# Side-chain requirements for a nanobody against a cell wall hydrolase

The starting design is a 118-residue nanobody (VHH) directed at a cell wall hydrolase, and it cannot be placed on that target with any confidence. All structures and binding outcomes described here are computed, and none has been measured.

Target sequence, possibly a single domain of the enzyme: MMGTALLCLAMNVYHEARGETMTGQYAVAHVVMNRVEDRRWPNDVCKVVKQRKSKTKCQFSWWCDGKSDRPKEEYAWYYAQMIATDVIKGNVPDFTGGSTHYHASNVKPYWADKMLYQGDFGTHYFFREYANFPLTK

Starting nanobody: QVQLQESGGGLVQPGGSLRLSCIASGRIDSIYYMGWFRQVPGKERTFVSGIFWDDDFEYYVNSVKGRFTISRDRAKNTVYLQMNSLKPEDTAVYYCAAHRRGRFKMYWGQGTQVTVSS

Predicted starting complex, target first:
């Protein structure tokens, strides 16, 4: 049985990363948890996952894209749940260096030059903000 | 089920080296992660190093980077921890851990003692 935070994290892993290596999927899960611990984001897993940028745009686009969120790929959904469990229980600790942002290797978001690169995990580049920025949570 | 057996612990002087081994047996075909944790009496077990089996991604707690190396032998279903430049603060019971697809819990070995003292 899965609690609300676990379900939200698993849904995000499924939709954001189900085609990635296990390393990439764990990394995406850790970004959510790192945001929860960062004062600039909500301190609740589901609020982080469902956070909006605007009325029609979300931090994670699958939440706002108007399509069914139901996980249709059974094995990928099962693996997403396992990964979320491990991350919430601390069985696989954060290896992303506290990353709060990531982007696919084939895009150039404006914020990437302003953040600290932490590594490649799967096919994505991961970043965190500088520690000396004002607290925003 | 997965059974894990650690070996290679012992007593060593500061600056010395040890190589820990962990052999996995049982339902090992679905293992995707193995790692090492350590525990000092009266404290929580803490992460040392891990490796993901699908892409061999290795990672380490900061206090051991550059001194410890995790590796594996796919044919023997064995993971190793090469520990160089050992310090007294590395003294602990070292536990092997594994996670496999299809289970929500981590499997643990019995532990092997590492003692670093002069």
């Amino acid at each position: 049985m899965m609690g609300t935070a676990l379900l939200c994290l698993a849904m995000n892993v499924y939709h954001e990363a189900r085609g990635e290596t296990m390393t990439g999927q764990y990394a995406v899960a850790h970004v959510v948890m790192n945001r929860v611990e960062d004062r600039r984001w909500p301190n609740d897993v589901c609020k982080v996952v469902k956070q909006r940028k605007s009325k029609t745009k979300c931090q994670f686009s699958w939440w706002c894209d108007g399509k069914s969120d139901r996980p249709k790929e059974e094995y990928a959904w099962y693996y997403a749940q396992m990964i979320a469990t491990d991350v919430i229980k601390g069985n696989v600790p954060d290896f992303t260096g506290g990353s709060t942002h990531y982007h696919a290797s084939n895009v150039k978001p404006y914020w990437a030059d302003k953040m600290l690169y932490q590594g490649d995990f799967g096919t994505h580049y991961f970043f965190r903000e500088y520690a000396n920025f004002p607290l925003t949570k | 089920q997965v059974q894990l057996q650690e070996s290679g612990g012992g007593l060593v002087q500061p600056g010395g080296s040890l190589r820990l081994s962990c052999i996995a047996s049982g339902r090992i075909d679905s293992i995707y992660y193995m790692g090492w944790f350590r525990q000092v009496p009266g404290k929580e077990r803490t992460f040392v190093s891990g490796i993901f089996w699908d892409d061999d991604f290795e990672y380490y707690v900061n206090s051991v980077k550059g001194r410890f190396t995790i590796s594996r032998d796919r044919a023997k279903n064995t993971v190793y921890l090469q520990m160089n430049s050992l310090k007294p603060e590395d003294t602990a019971v070292y536990y092997c851990a594994a996670h496999r697809r299809g289970r929500f819990k981590m499997y643990w070995g019995q532990g092997t003692q590492v003692t670093v003292s002069s």

Residues are numbered sequentially along each chain, not by an antibody convention. Each trial modifies the running best, which is initially the starting design.

## 1. F57D

If F57D is made in this binder, predicted binding to the target goes down. The substitution replaces an aromatic ring in CDR2 with a short, charged side chain. Neither version has a reliable pose, so contacts cannot explain the decline. F57 is retained.

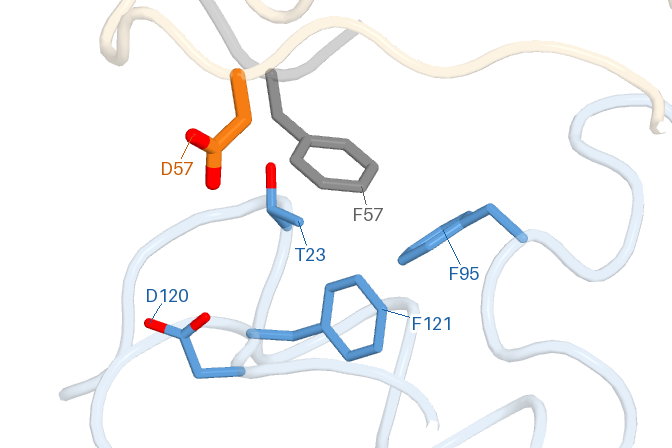
F57D, with the old side chain in gray, the new one in orange and target residues T23, F95, D120 and F121 in blue. In every panel, a dashed line is a polar contact in that particular model; the text counts only contacts that most of the models share.

## 2. Y59V, H99N and M106K

There is reason to expect that Y59V, H99N and M106K together make binding neither stronger nor weaker. CDR2 loses an aromatic ring, while CDR3 gains an amide and a positive charge. The binder's placement remains uncertain, so the tie says little about these positions, and none of the substitutions is kept.

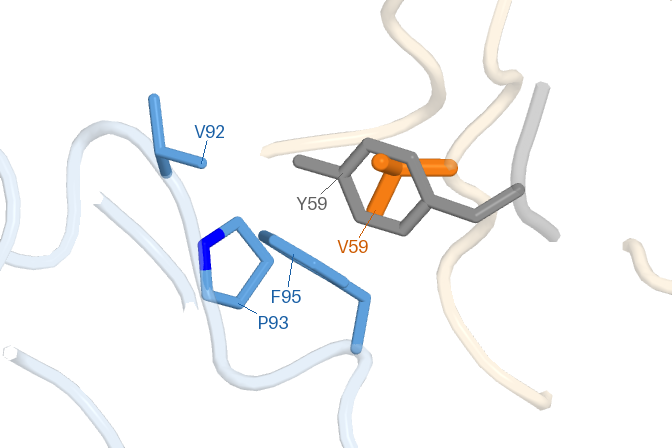
Y59V, shown with target residues V92, P93 and F95.

## 3. F57S

The binder is modified through F57S, and its predicted affinity falls. There is again no dependable pose to interpret. Because neutral serine and charged aspartate both fare worse than phenylalanine, loss of the ring is a plausible common cause. The starting design stands.

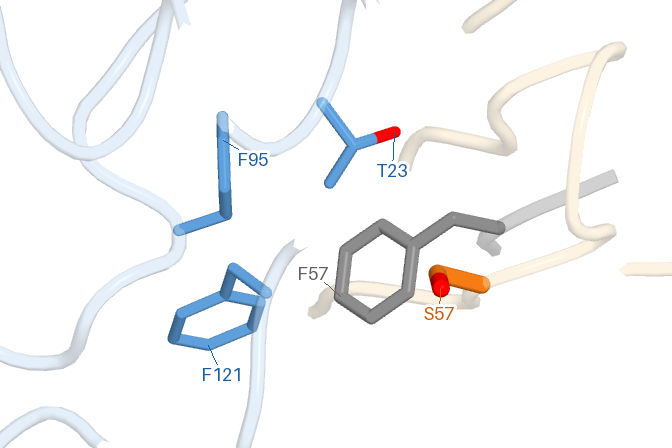
F57S, shown with target residues T23, F95 and F121.

## 4. F52Y

The F52Y substitution seems to hurt modelled binding. It adds only a hydroxyl to a CDR2 ring. Such a group can be costly to bury without a partner, but that explanation is conjecture while neither design has a settled position. F52 stays.

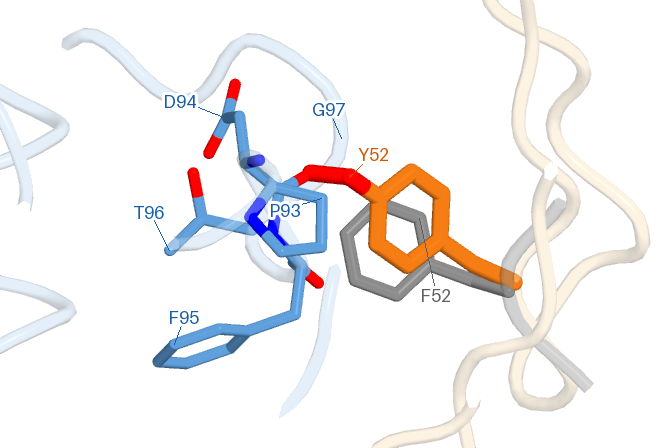
F52Y, with the old binder laid onto the new pose and target residues P93, D94, F95, T96 and G97 drawn.

## 5. G102N

If G102N is made, predicted binding goes up. The binder now takes a credible pose, with N102 in CDR3 resting against Y78 on a target helix. Asparagine supplies a side chain where glycine has none and also restricts the backbone, and either effect might help settle this version of the loop. The variant becomes the running best.

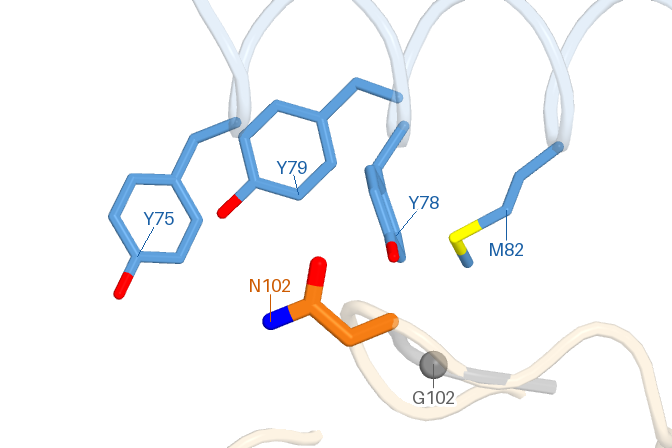
G102N, shown with target residues Y75, Y78, Y79 and M82.

## 6. K105D

There is reason to expect that K105D makes binding much weaker. K105 in CDR3 has no persistent contact with the target, yet reversing its charge leaves the binder without a reliable pose. No lost contact of the lysine accounts for this, so the effect may be indirect. The substitution is dropped.

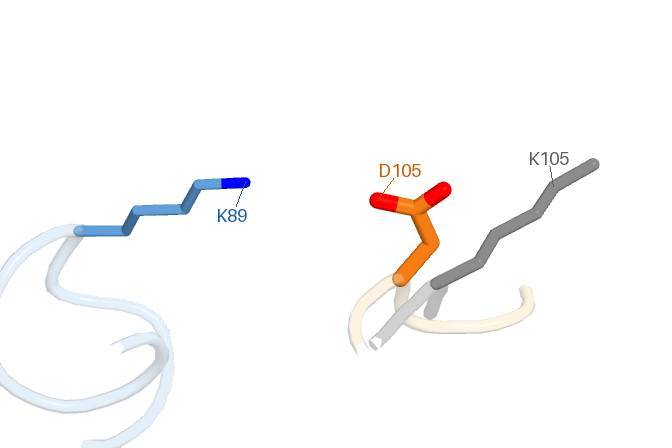
K105D, shown with target residue K89.

## 7. Y33R, D54Y and F57A

The binder is modified through Y33R, D54Y and F57A, and its computed affinity falls sharply. In the running best, Y33 in CDR1 lies against target V92. In CDR2, D54 touches target M22 and hydrogen-bonds to its backbone, while F57 nestles against target T23, F95 and F121.

The variant has no well-defined placement. Removing the rings at 33 and 57 along with a hydrogen-bonding side chain plausibly undermines the interface, although the individual effects cannot be separated. None is carried forward.

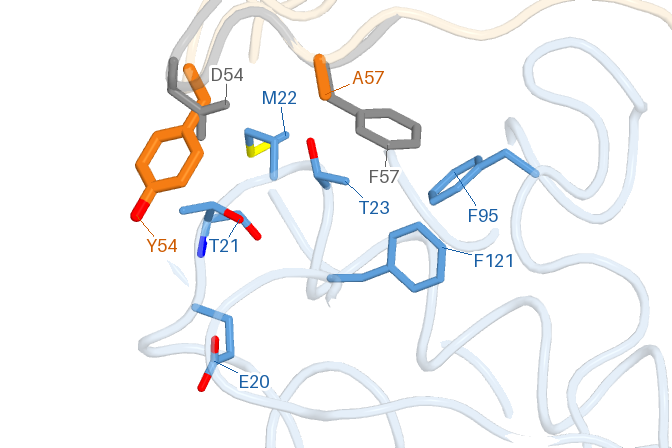
F57A and D54Y, with the variant laid onto the earlier design's pose beside target residues E20, T21, M22, T23, F95 and F121.

## 8. D54E, H99R and R101F

The combination of D54E, H99R and R101F seems to help predicted binding. The longer E54 keeps the hydrogen bond to the backbone of target M22 and shifts its packing from that residue to target T21. In CDR3, H99 touches and hydrogen-bonds to target D86, whereas R99 lies against it and forms a salt bridge. F101 keeps the old arginine's contact with target Y79 and also reaches target M22. Elsewhere, binder Y59 leaves target V92 and gains a hydrogen bond to the backbone of target P93.

A positive charge suits the aspartate, and a phenyl ring suits a surface of methionine and tyrosine, but no single substitution can be credited. All three enter the running best.

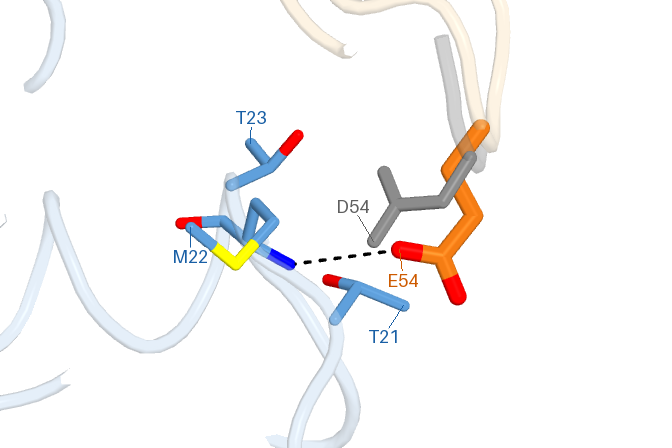
D54E, shown with target residues T21, M22 and T23.

## 9. F52L, F57Y and F104L

If F52L, F57Y and F104L are made together, predicted binding drops steeply. Beforehand, binder F52 sits against target M22, T23, Y26 and F95, and binder F57 against target T23, F95 and F121. F104 in CDR3 lies along the target helix at Y78, Q81, M82 and T85.

Afterwards, the pose is uncertain. Leucine is hydrophobic but lacks a broad, flat face, and tyrosine adds a polar tip, so any of these substitutions could spoil the fit. The phenylalanines remain.

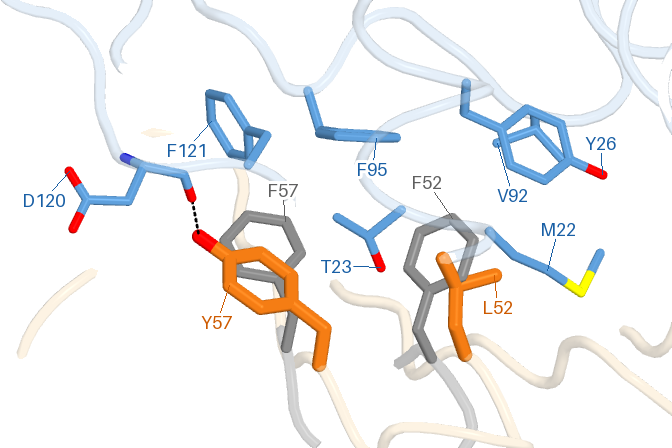
F52L and F57Y, shown with target residues M22, T23, Y26, V92, F95, D120 and F121.

## 10. E54I

There is reason to expect that E54I makes binding far weaker. Binder E54 contacts target T21 and accepts a hydrogen bond from the backbone of target M22, whereas the isoleucine variant cannot be placed reliably. Aspartate and glutamate both form this bond and a hydrocarbon side chain cannot, which suggests that the site needs an acceptor. E54 is kept.

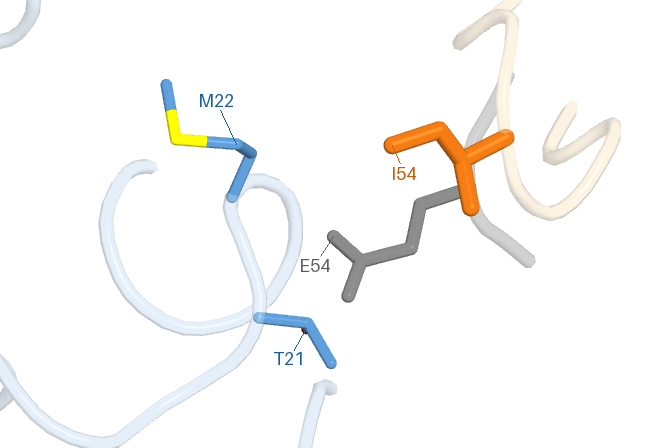
E54I, shown with target residues T21 and M22.

## 11. M106L

The binder is modified through M106L, and its predicted affinity rises greatly. Both side chains at this CDR3 position rest against target N91, so the local contact does not explain the gain. Farther away, binder Y32 gains packing against target Y79 but loses a hydrogen bond to target Y26, and binder Y33 now touches and hydrogen-bonds to target D86. Binder R99 gives up its packing against that aspartate while keeping the salt bridge, and binder Y59 loses its bond to the backbone of target P93.

The branched, less flexible leucine may seat the loops slightly differently, to the benefit of CDR1. This variant becomes the running best.

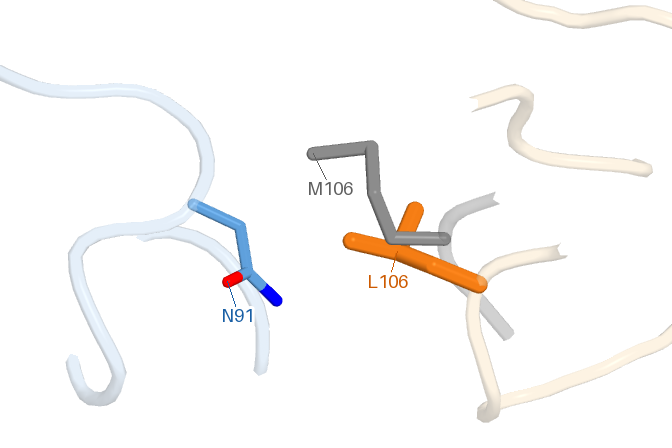
M106L, shown with target residue N91.

## 12. F57Y, R103M and L106V

Together, F57Y, R103M and L106V seem to hurt modelled binding badly. In the running best, F57 meets target T23, F95 and F121, R103 has a backbone hydrogen bond to target Y78, and L106 meets target N91. The variant has no trustworthy pose. A hydroxyl may fit poorly among the target's rings, or valine may be too short, but neither substitution is tested alone. The set is discarded.

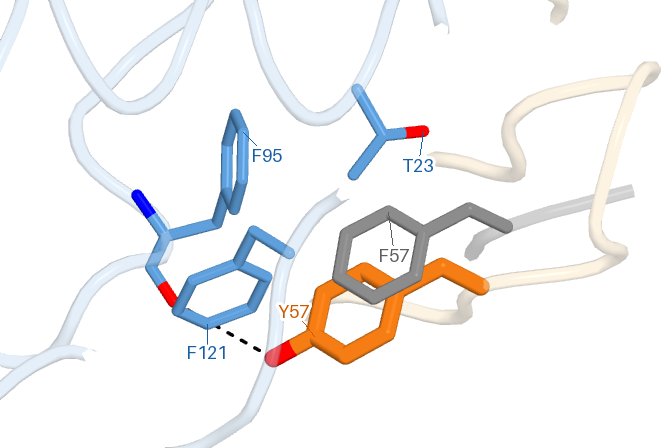
F57Y, shown with target residues T23, F95 and F121.

## 13. F104G

If F104G is made, predicted binding goes down by a large margin. Binder F104 covers target Y78, Q81 and M82, and with glycine in its place the complex is no longer well defined. The likely cost is lost packing against the helix, perhaps compounded by a looser CDR3. F104 is retained.

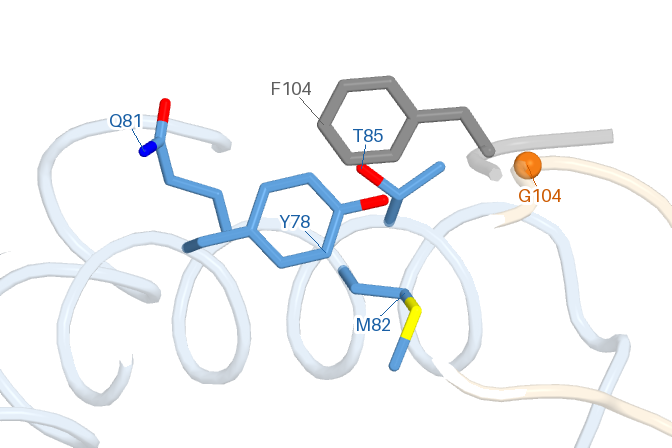
F104G, shown with target residues Y78, Q81, M82 and T85.

## 14. K105D

There is reason to expect that K105D leaves binding about as strong as in the running best. The lysine has no lasting target contact, and the aspartate only grazes target K89. Binder F101 gains contact with target Y78, while binder N102 and R103 lose their backbone hydrogen bonds to it. The contrast with trial 6 suggests that the effect depends on the surrounding sequence. K105 stays.

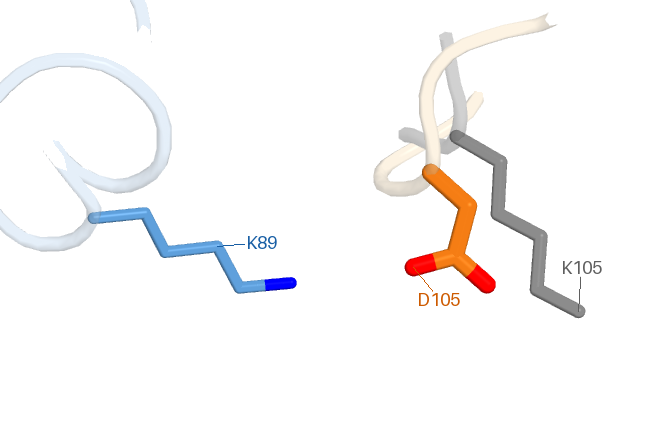
K105D, drawn beside target residue K89.

## 15. N102G

The binder is modified through N102G, and its predicted affinity rises. Binder N102 and R103 lose their backbone hydrogen bonds to target Y78, and the restored glycine merely brushes target M82. Binder F101, however, gains packing against target Y78 and M82, while binder F52 loses contact with target V92.

Glycine may let the loop press F101 closer to the helix. That ring is absent in trial 5, which could explain why asparagine is favored there. The reversion is kept.

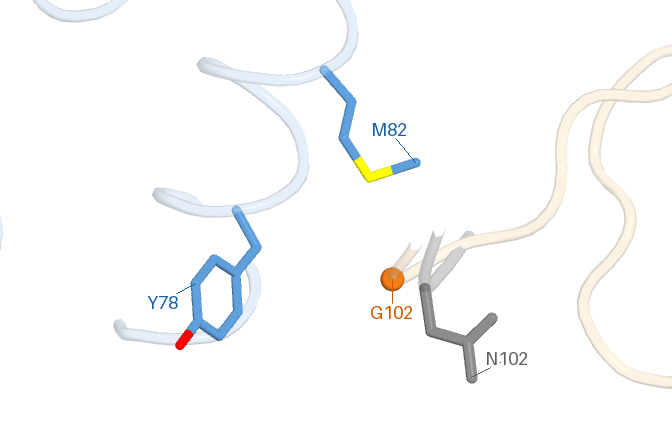
N102G, shown with target residues Y78 and M82.

## The final design and what the target favors

The best design overall comes from trial 15 and differs from the start by D54E, H99R, R101F and M106L. It is predicted to bind far better than the starting design, through a confidently modelled interface.

Final nanobody: QVQLQESGGGLVQPGGSLRLSCIASGRIDSIYYMGWFRQVPGKERTFVSGIFWEDDFEYYVNSVKGRFTISRDRAKNTVYLQMNSLKPEDTAVYYCAARRFGRFKLYWGQGTQVTVSS

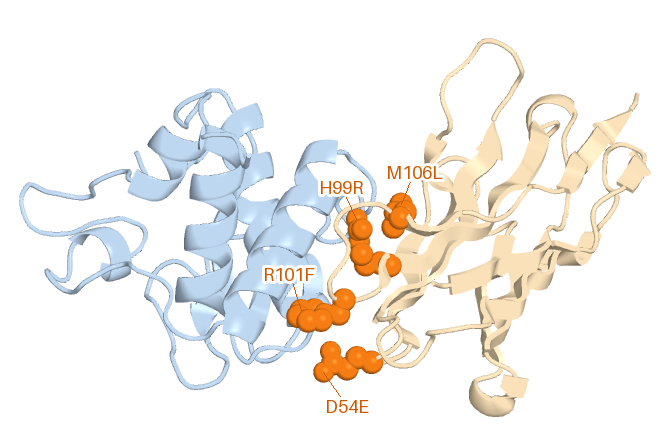
The whole final complex, with the target in pale blue, the binder in pale orange and side chains that differ from the start as orange spheres.

The predictions favor aromatic side chains over two target surfaces. On one, binder F52, F57 and Y59 gather around target F95 and between them reach target T23, Y26, V92, P93 and F121. On the other, binder Y32, F101 and F104 cover the target helix from Y75 to M82. Leucine is preferred at binder position 106, where it joins framework F37 against target N91, while framework F47 meets target P93.

The favored polar groups each have a partner. Binder position 54 suits an acidic side chain that bonds to the backbone of target M22, and binder D55 hydrogen-bonds to target T23. Target D86 takes a salt bridge from binder R99 and a hydrogen bond from binder Y33.

Within the binder, the predictions argue against a hydrophobic residue at 54, removal of the ring at 57 or 104, and tyrosine at 52 or, less certainly, at 57. Preferences at 102 and 105 depend on context, with glycine favored at 102 once the rest of this interface is in place.